# Mutating a minibinder against a clostridial acyl-CoA thioesterase

The target was an acyl-CoA thioesterase from Clostridia, or possibly one domain of it. Its binding site combined exposed β-strand backbone, neighbouring helices and a loop carrying both hydrophobic and charged residues.

Target sequence: MNRTPYRRLVQYYETDRMGIVHHSNYIRWFEEARTDFLRNNGIVYSDLEQSGVMIPVVNVSCRFRTPARYDEWIEITTTPTAYNGARLDFSYEVRNASGKLLATGTSEHCFMDAQRWVPINMKRKQPEQHARMAALLEEAGGMI

Starting minibinder, 93 residues: GKDDIVTFTLNFIIDGEKKSVSLLVPASSTEREARRMLIDRLANIWKNVENDDDLQNLADYLGITKDQVIRLFGKGLEDQFTSASFTGFKDAN

Backbone model:
């Protein structure tokens, strides 16, 4: 499993006049980090979507500890925490360059048929991708 | 902020058990708007359920049984939800 954190520079447009990051940007950062993590582990959202599977977010949380600031490098560690073919869950840690924990979060996802827009189970819909996601969770130590 | 996304949750009781379903909505959404969005999403899913596998998958999505799904959708969705809440952010210092 590739565990490399997602790294980015906090941009001016993400901050208020005092250089403090708007809370909504953490949700966007979680999406960026999740997408990067999955790609680095062989799971590409656009490939799944082309094959008829979408993975919408059904729940997200963020806990703010210390504000991120304009022009600060941050690292986001994404950890898959649950997967059963119908649901996929993640946790996130946002740290600055000195390693200080700035924020934590979670996201919960379901699997949908992209055309019919009904819930699906990946065990039946795409068995090979299901096996890949199950293996990823097992390597993370976070299987249900 | 105006660009914020929050989780909107509708709660329901079925066979004496409290269950919930959630959707991400703009933070600017009123409860009425968010409720409409989530109920419309569920109604569209139900319309497209065609077979037993779809029914089981919807049951798993809601955390209830197939028979409970049939009862929930058979009674008109708007009358089934007892409470609602918004969540999205927690501060820790």
């Amino acid at each position: 499993m590739n565990r490399t954190p997602y790294r980015r520079l906090v941009q001016y447009y993400e901050t208020d006049r005092m250089g403090i990051v708007h809370h909504s940007n953490y949700i966007r950062w979680f999406e960026e980090a999740r997408t990067d993590f999955l790609r680095n582990n062989g799971i590409v959202y656009s490939d799944l979507e082309q094959s008829g599977v979408m993975i919408p977010v059904v729940n997200v949380s963020c806990r703010f500890r210390t504000p991120a600031r304009y022009d600060e490098w941050i690292e986001i560690t994404t950890t898959p925490t649950a997967y059963n073919g119908a649901r996929l869950d993640f946790s996130y840690e946002v740290r600055n360059a000195s390693g200080k924990l700035l924020a934590t979060g979670t996201s919960e996802h379901c699997f949908m048929d992209a055309q019919r827009w009904v819930p699906i189970n990946m065990k039946r819909k795409q068995p090979e991708q299901h096996a890949r996601m199950a293996a990823l969770l097992e390597e993370a130590g976070g299987m249900i | 902020g105006k660009d914020d996304i929050v989780t909107f949750t509708l709660n329901f009781i079925i066979d004496g058990e409290k269950k919930s379903v959630s959707l991400l909505v703009p933070a600017s959404s009123t409860e009425r708007e968010a409720r409409r969005m989530l109920i419309d999403r569920l109604a569209n899913i139900w319309k497209n359920v065609e077979n037993d596998d779809d029914l089981q998958n919807l049951a798993d999505y809601l955390g209830i049984t197939k028979d409970q799904v049939i009862r929930l959708f058979g009674k008109g969705l708007e009358d089934q939800f007892t409470s609602a809440s918004f969540t999205g952010f927690k501060d820790a210092n």

Every structure and binding outcome here was computed, and none was measured.

In the starting model, the binder's fourth strand paired with target Cys62 and Phe64, and its first two strands met target Val57 and Asn59. Its two helices lay against the target stretch from Cys110 to Arg124. Each step mutated the parent sequence, meaning the best binder design up to that point.

## Step 1: p.Ile45Leu

Binder Ile45, in the first helix, rested against target Met112, Val118 and Pro119. With p.Ile45Leu, predicted binding stayed about level with the parent sequence, which was retained. Of those partners, leucine kept only Pro119. Elsewhere, some bonds to target Arg116 disappeared while binder Asp60 engaged target Asn121 and Arg124, so losses and gains may have cancelled.

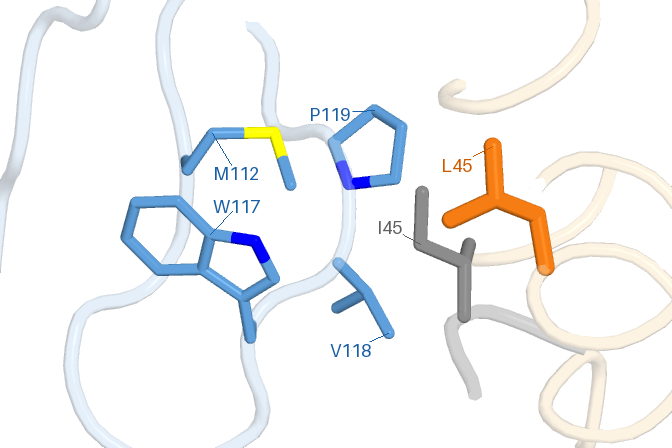
Close-up of p.Ile45Leu, with the old side chain gray, the new one orange, and target Met112, Trp117, Val118 and Pro119 blue. In every panel, a dashed line is a polar contact in that particular model; the text follows the consensus of the predictions, so the two can differ.

## Step 2: p.Asn57Val

Binder Asn57, in the second helix, lay against target Pro119 and Ile120. Modeling suggested that, upon p.Asn57Val, the binder lost a great deal of affinity, and the mutation was discarded. No reliable bound arrangement emerged, leaving the new contacts unknown. Valine branches close to the backbone, suits helices poorly and lacks a hydrogen-bonding amide, any of which could have mattered.

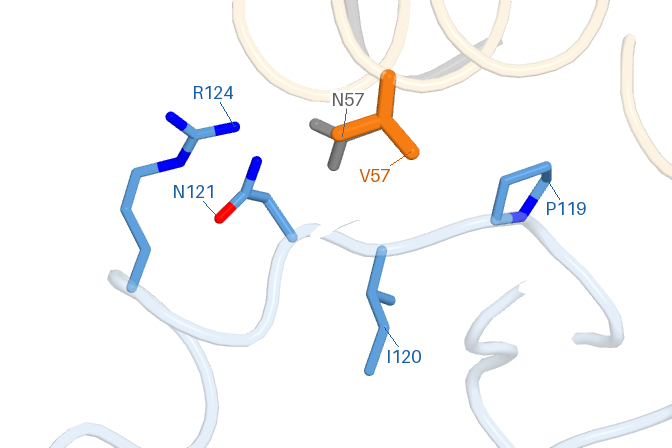
The p.Asn57Val site with target Pro119, Ile120, Asn121 and Arg124.

## Step 3: p.Phe89Tyr

Binder Phe89, on the fourth strand, nestled among target His23, Ile27 and Phe64. The thing to know about p.Phe89Tyr is that it left the predicted interaction about as strong, so phenylalanine stayed. Tyrosine touched target His23, Ser24 and Ile27, giving up Phe64. The patch apparently accommodated a hydroxyl group without rewarding it.

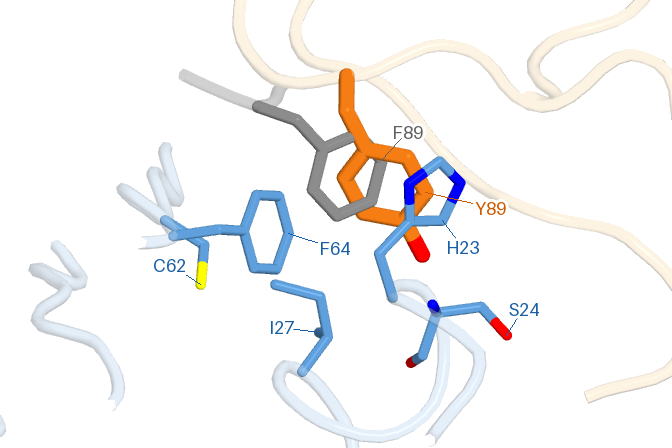
The p.Phe89Tyr site with target His23, Ser24, Ile27, Cys62 and Phe64.

## Step 4: p.Ser22Gly

Binder Ser22, on the second strand, only grazed target Val58. For the p.Ser22Gly variant, the computed strength of binding shrank, and serine was kept. Glycine made the same marginal contact, while binder Ile45 lost target Val118 and binder Asp60 gained a hydrogen bond to target Asn121. These shifts offered no clear explanation, but glycine's flexibility may have loosened the strand.

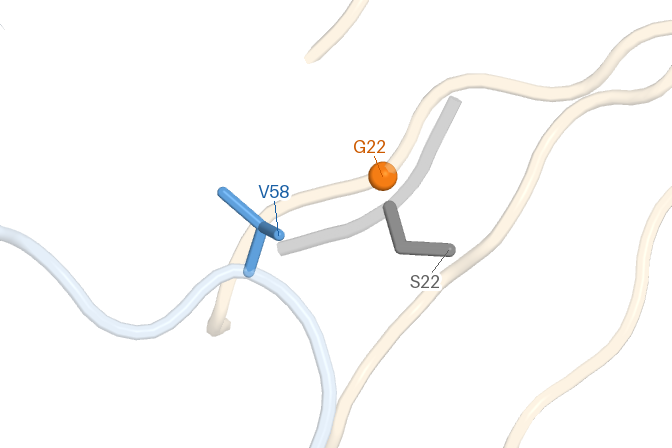
The p.Ser22Gly site with target Val58.

## Step 5: p.Asp54Tyr

Binder Asp54, in the second helix, formed a salt bridge with target Arg116. Relative to the parent sequence, predicted binding deteriorated sharply with p.Asp54Tyr, which was dropped. The binder could no longer be placed on the target with confidence. A bulky, neutral ring cannot replace a carboxylate's negative charge, and the missing attraction plausibly contributed.

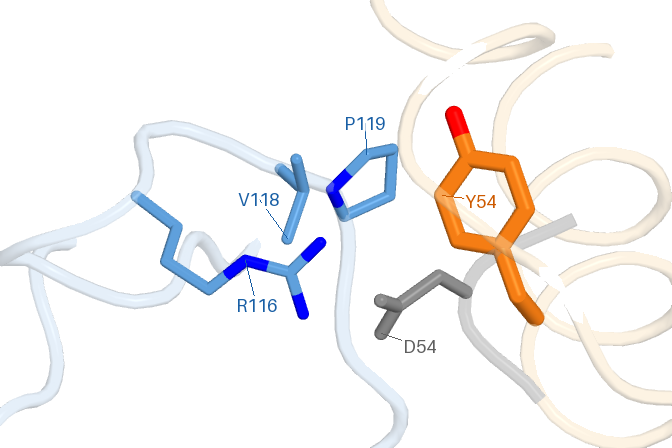
The p.Asp54Tyr site with target Arg116, Val118 and Pro119.

## Step 6: p.Asp4Ser

Binder Asp4, in a loop near the N-terminus, touched and hydrogen-bonded to target Ser24. Modeling suggested that the binder roughly retained its affinity upon p.Asp4Ser, and the parent sequence stood. The new serine merely brushed target Ser24, implying that the original hydrogen bond had contributed little.

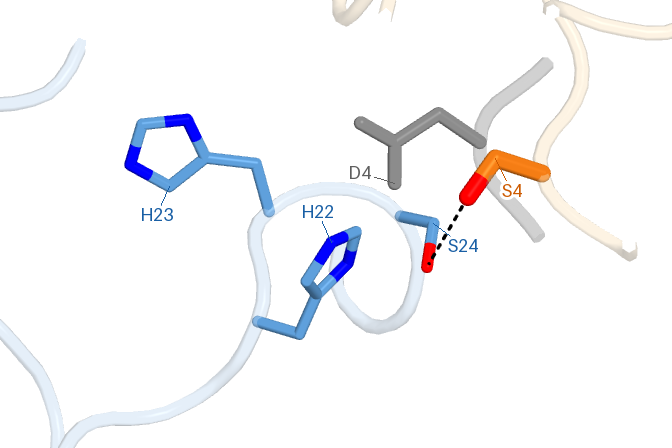
The p.Asp4Ser site with target His22, His23 and Ser24.

## Step 7: p.Asp91Ile

Binder Asp91, on the fourth strand, made only glancing contact with target His23 and Phe64. The point about p.Asp91Ile is that it left predicted binding essentially alone, and it was not adopted. Isoleucine found no consistent partner, so its hydrophobic surface presumably added nothing to the interface.

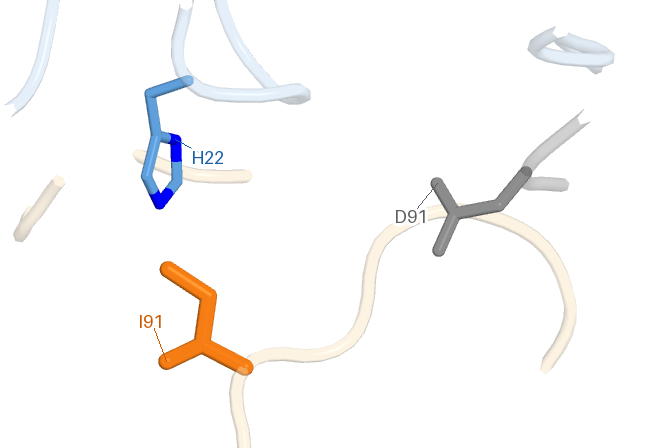
The p.Asp91Ile site with target His22, the old binder superimposed on the new pose.

## Step 8: p.Ala92Arg

Binder Ala92, just beyond the fourth strand, shared a backbone hydrogen bond with target Phe64 and leaned on target Arg65. For the p.Ala92Arg variant, modeled binding strength held about steady, and alanine remained. Arginine instead hydrogen-bonded to the backbone of target Cys62 and lay against target Phe64, apparently an even trade.

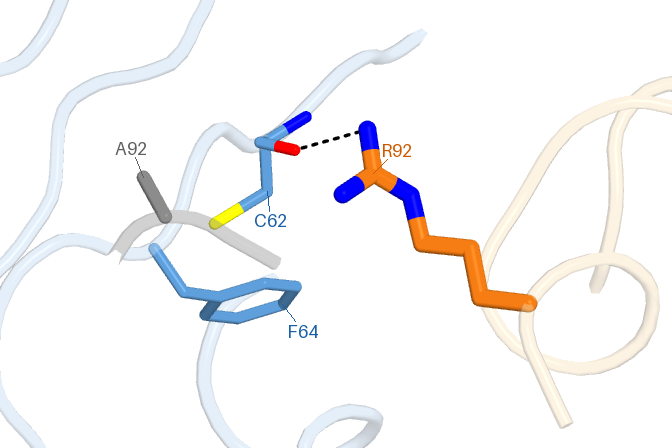
The p.Ala92Arg site with target Cys62 and Phe64, the old binder superimposed on the new pose.

## Step 9: p.Phe89Leu

The ring of binder Phe89 contacted target His23, Ile27 and Phe64. With p.Phe89Leu, predicted binding persisted much as in the parent sequence, which stayed in place. Leucine held on to target Ile27 and Phe64. Together with the tyrosine result, this suggested that hydrophobic bulk against target Ile27 sufficed, whether aromatic or not.

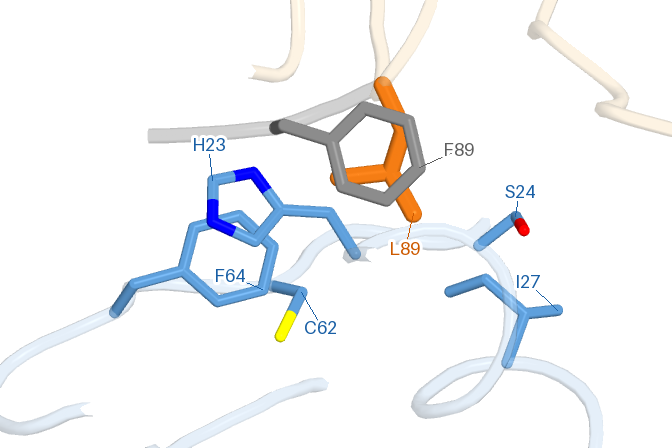
The p.Phe89Leu site with target His23, Ser24, Ile27, Cys62 and Phe64.

## Step 10: p.Lys90Glu

Binder Lys90, on the fourth strand, paired through its backbone with target Cys62 and Phe64. Modeling suggested that, upon p.Lys90Glu, the binder gained affinity, and this variant became the parent sequence. Glutamate preserved the pairing, which binder Gly88 extended with a backbone hydrogen bond to target Cys62. With target Arg63 nearby, exchanging positive charge for negative probably helped the strands settle together.

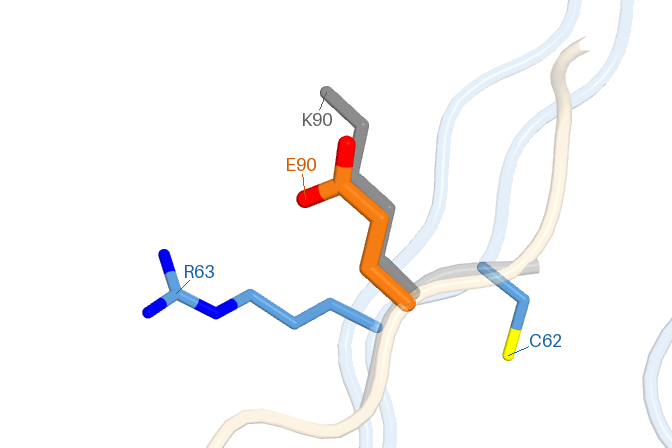
The p.Lys90Glu site with target Cys62 and Arg63.

## Step 11: p.Asp54Asn + p.Gln56Ser

In the second helix, binder Asp54 formed a salt bridge with target Arg116, while binder Gln56 skimmed target Arg124. The thing to know about p.Asp54Asn + p.Gln56Ser is that it weakened the predicted interaction, and neither mutation was kept. Each new residue scarcely reached its predecessor's partner. Amid other shifts, binder Asn48 lost its bond to the backbone of target Arg116. Removing the charge at position 54 was a likely cause, consistent with the tyrosine result, although the paired mutations were not separated.

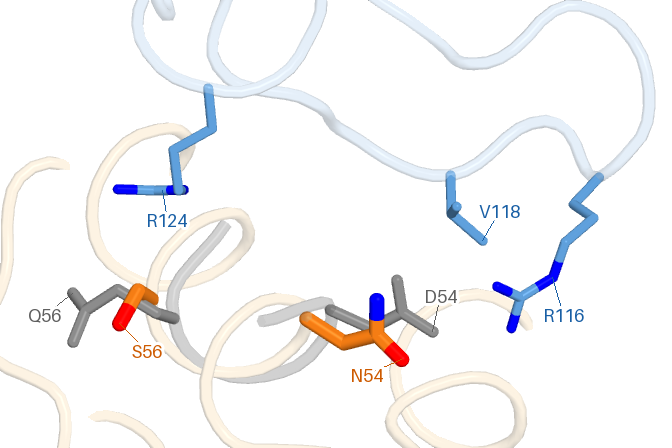
The p.Asp54Asn + p.Gln56Ser sites with target Arg116, Val118 and Arg124.

## Step 12: p.Ala92Leu

Binder Ala92 still bonded to the backbone of target Phe64 and touched target Arg65. For the p.Ala92Leu variant, the predicted strength of binding persisted, leaving the parent sequence unchanged. Leucine kept those contacts and reached target Arg63, which also formed a salt bridge with binder Glu90. The added contacts brought no evident benefit, perhaps because the end of the chain was mobile.

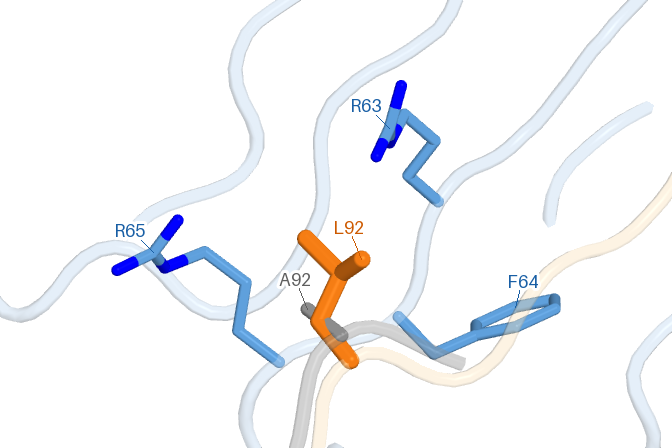
The p.Ala92Leu site with target Arg63, Phe64 and Arg65.

## Step 13: p.Asn48His + p.Leu58Phe

Binder Asn48, in the first helix, hydrogen-bonded to target Arg116 through both backbone and side chain. Binder Leu58, in the second, lightly touched target Pro119. Relative to the parent sequence, computed binding deteriorated with p.Asn48His + p.Leu58Phe, and both were set aside.

Histidine kept the bond from its own backbone and met target Val118, but lost the side-chain bond. Phenylalanine hardly touched the target. Binder Glu50 also lost its salt bridge to target Arg116, and binder Asn57 its hydrogen bond to target Pro119. Either larger residue might have disturbed the fit along this loop.

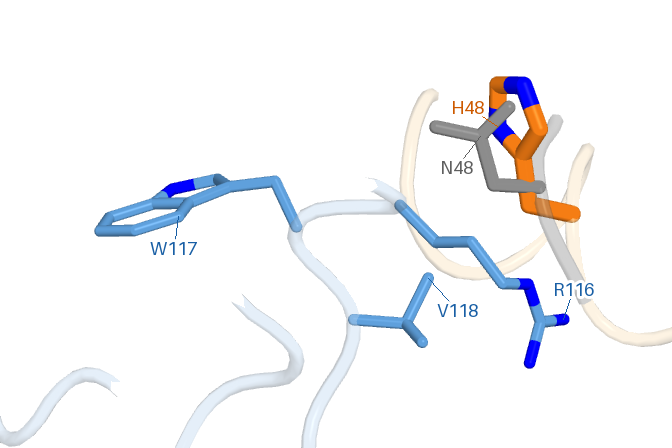
The p.Asn48His site with target Arg116, Trp117 and Val118.

## Step 14: p.Glu90Arg

Binder Glu90 made backbone hydrogen bonds with target Cys62 and Phe64. Modeling suggested that the binder lost affinity upon p.Glu90Arg, so glutamate stayed. Arginine only grazed target His23, and the strand pairing vanished at binder positions 88, 90 and 92. Repulsion from target Arg63 would fit both arginine and lysine faring worse than glutamate here.

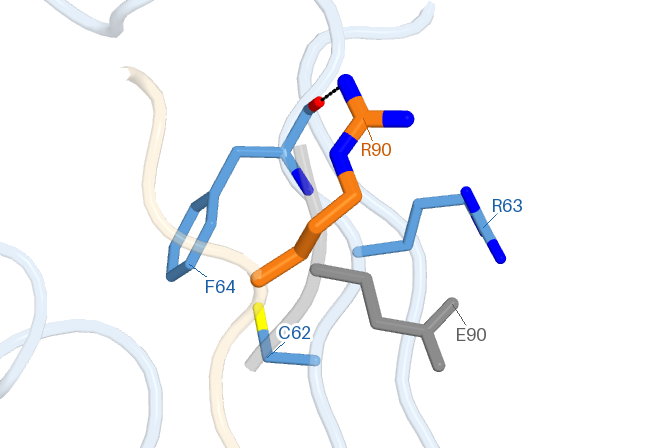
The p.Glu90Arg site with target Cys62, Arg63 and Phe64.

## Step 15: p.Asn57Trp

In this parent sequence, binder Asn57 lay against target Pro119 and Ile120 and hydrogen-bonded to the target's Pro119 backbone and Arg124. The point about p.Asn57Trp is that it weakened the modeled interaction, and it was rejected. The binder docked differently, with tryptophan spanning target Ala86, Pro119, Ile120 and Asn121 and bonding to the Ile120 backbone. Since valine had also fared poorly, this position seemed to prefer a compact polar side chain.

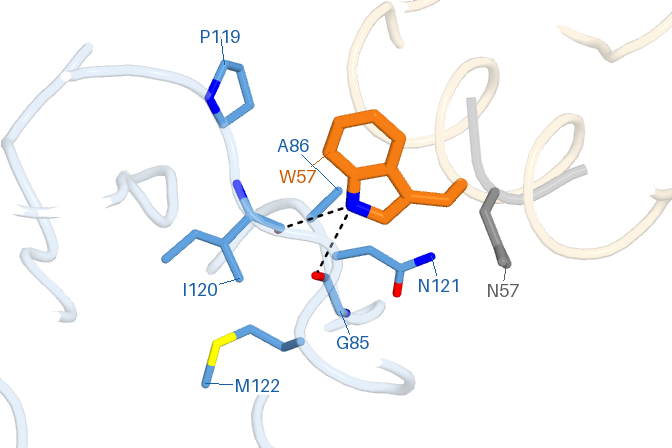
The p.Asn57Trp site with target Ala86, Pro119, Ile120 and Asn121, the old binder superimposed on the new pose.

## Step 16: p.Asp53Glu

Binder Asp53, in the second helix, had originally paired with target Arg124 but had no stable partner in the current parent sequence. For the p.Asp53Glu variant, predicted binding strength grew, and the mutation was carried forward. Glutamate lay against target Arg124 and formed a salt bridge with it, while binder Asp60 gained a hydrogen bond to target Asn121. The extra methylene probably brought the charge within reach.

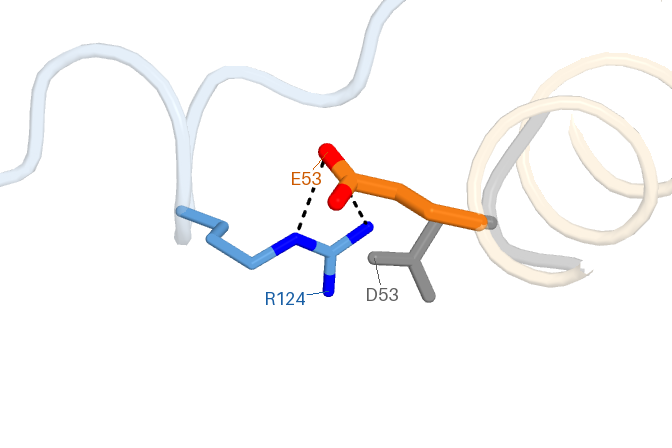
The p.Asp53Glu site with target Arg124.

## Step 17: p.Asn11Asp + p.Arg41Glu

Binder Asn11, on the first strand, had no lasting target contact, and binder Arg41, in the first helix, just brushed target Trp117. Relative to the parent sequence, predicted binding improved with p.Asn11Asp + p.Arg41Glu, and both were kept. Binder Asp11 remained unengaged, whereas binder Glu41 hydrogen-bonded to target Trp117, presumably at the indole NH. That bond or the more negative charge facing an arginine-rich site may have helped, but neither mutation was tested alone.

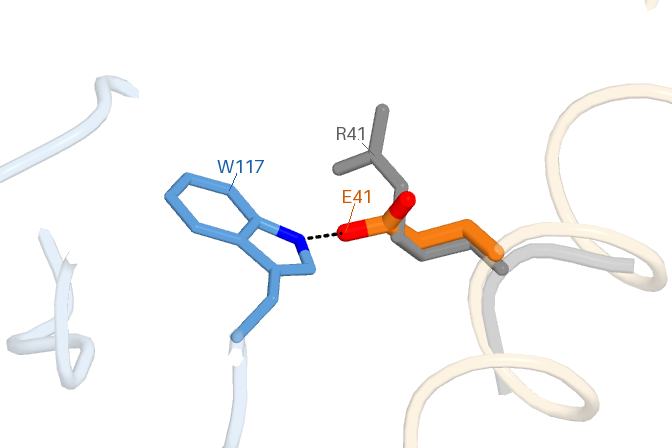
The p.Arg41Glu site with target Trp117.

## The resulting design

The best design carried p.Asn11Asp + p.Arg41Glu + p.Asp53Glu + p.Lys90Glu. Its predicted binding was far better than that of the starting design, and its interface was modeled with confidence.

Final sequence: GKDDIVTFTLDFIIDGEKKSVSLLVPASSTEREARRMLIDELANIWKNVENDEDLQNLADYLGITKDQVIRLFGKGLEDQFTSASFTGFEDAN

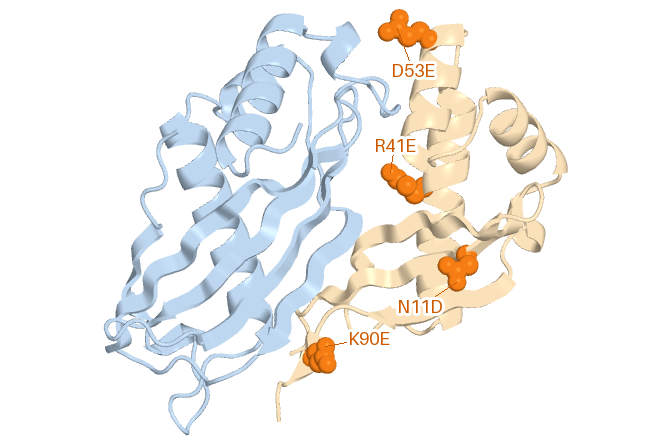
The whole final complex, with the target pale blue, the binder pale orange and the side chains that differ from the start as orange spheres.

## What this target wanted from a binder

The predictions favored backbone pairing of binder positions 88, 90 and 92 with target Cys62 and Phe64, supported by glutamate at 90 beside target Arg63. Binder position 89 accepted several bulky side chains against target Ile27, while positions 4, 91 and 92 tolerated the changes tried.

Along the target's loop and adjoining helix, the models favored acidic and polar partners. Binder Glu50, Asp54 and Asn48 held target Arg116, compact binder Asn57 bonded to target Pro119 and Arg124, and binder Asp60 engaged target Asn121 and Arg124. Glutamate was preferred at binder position 53, although its salt bridge was not evident in the final model, and possibly at 41. Binder Leu24, Ile45 and Tyr61 supplied hydrophobic contact, though only position 45 was varied.

The predictions argued against positive charge at binder position 90, loss of the carboxylate at 54, valine or tryptophan at 57, glycine at 22, and enlarging 48 and 58 together.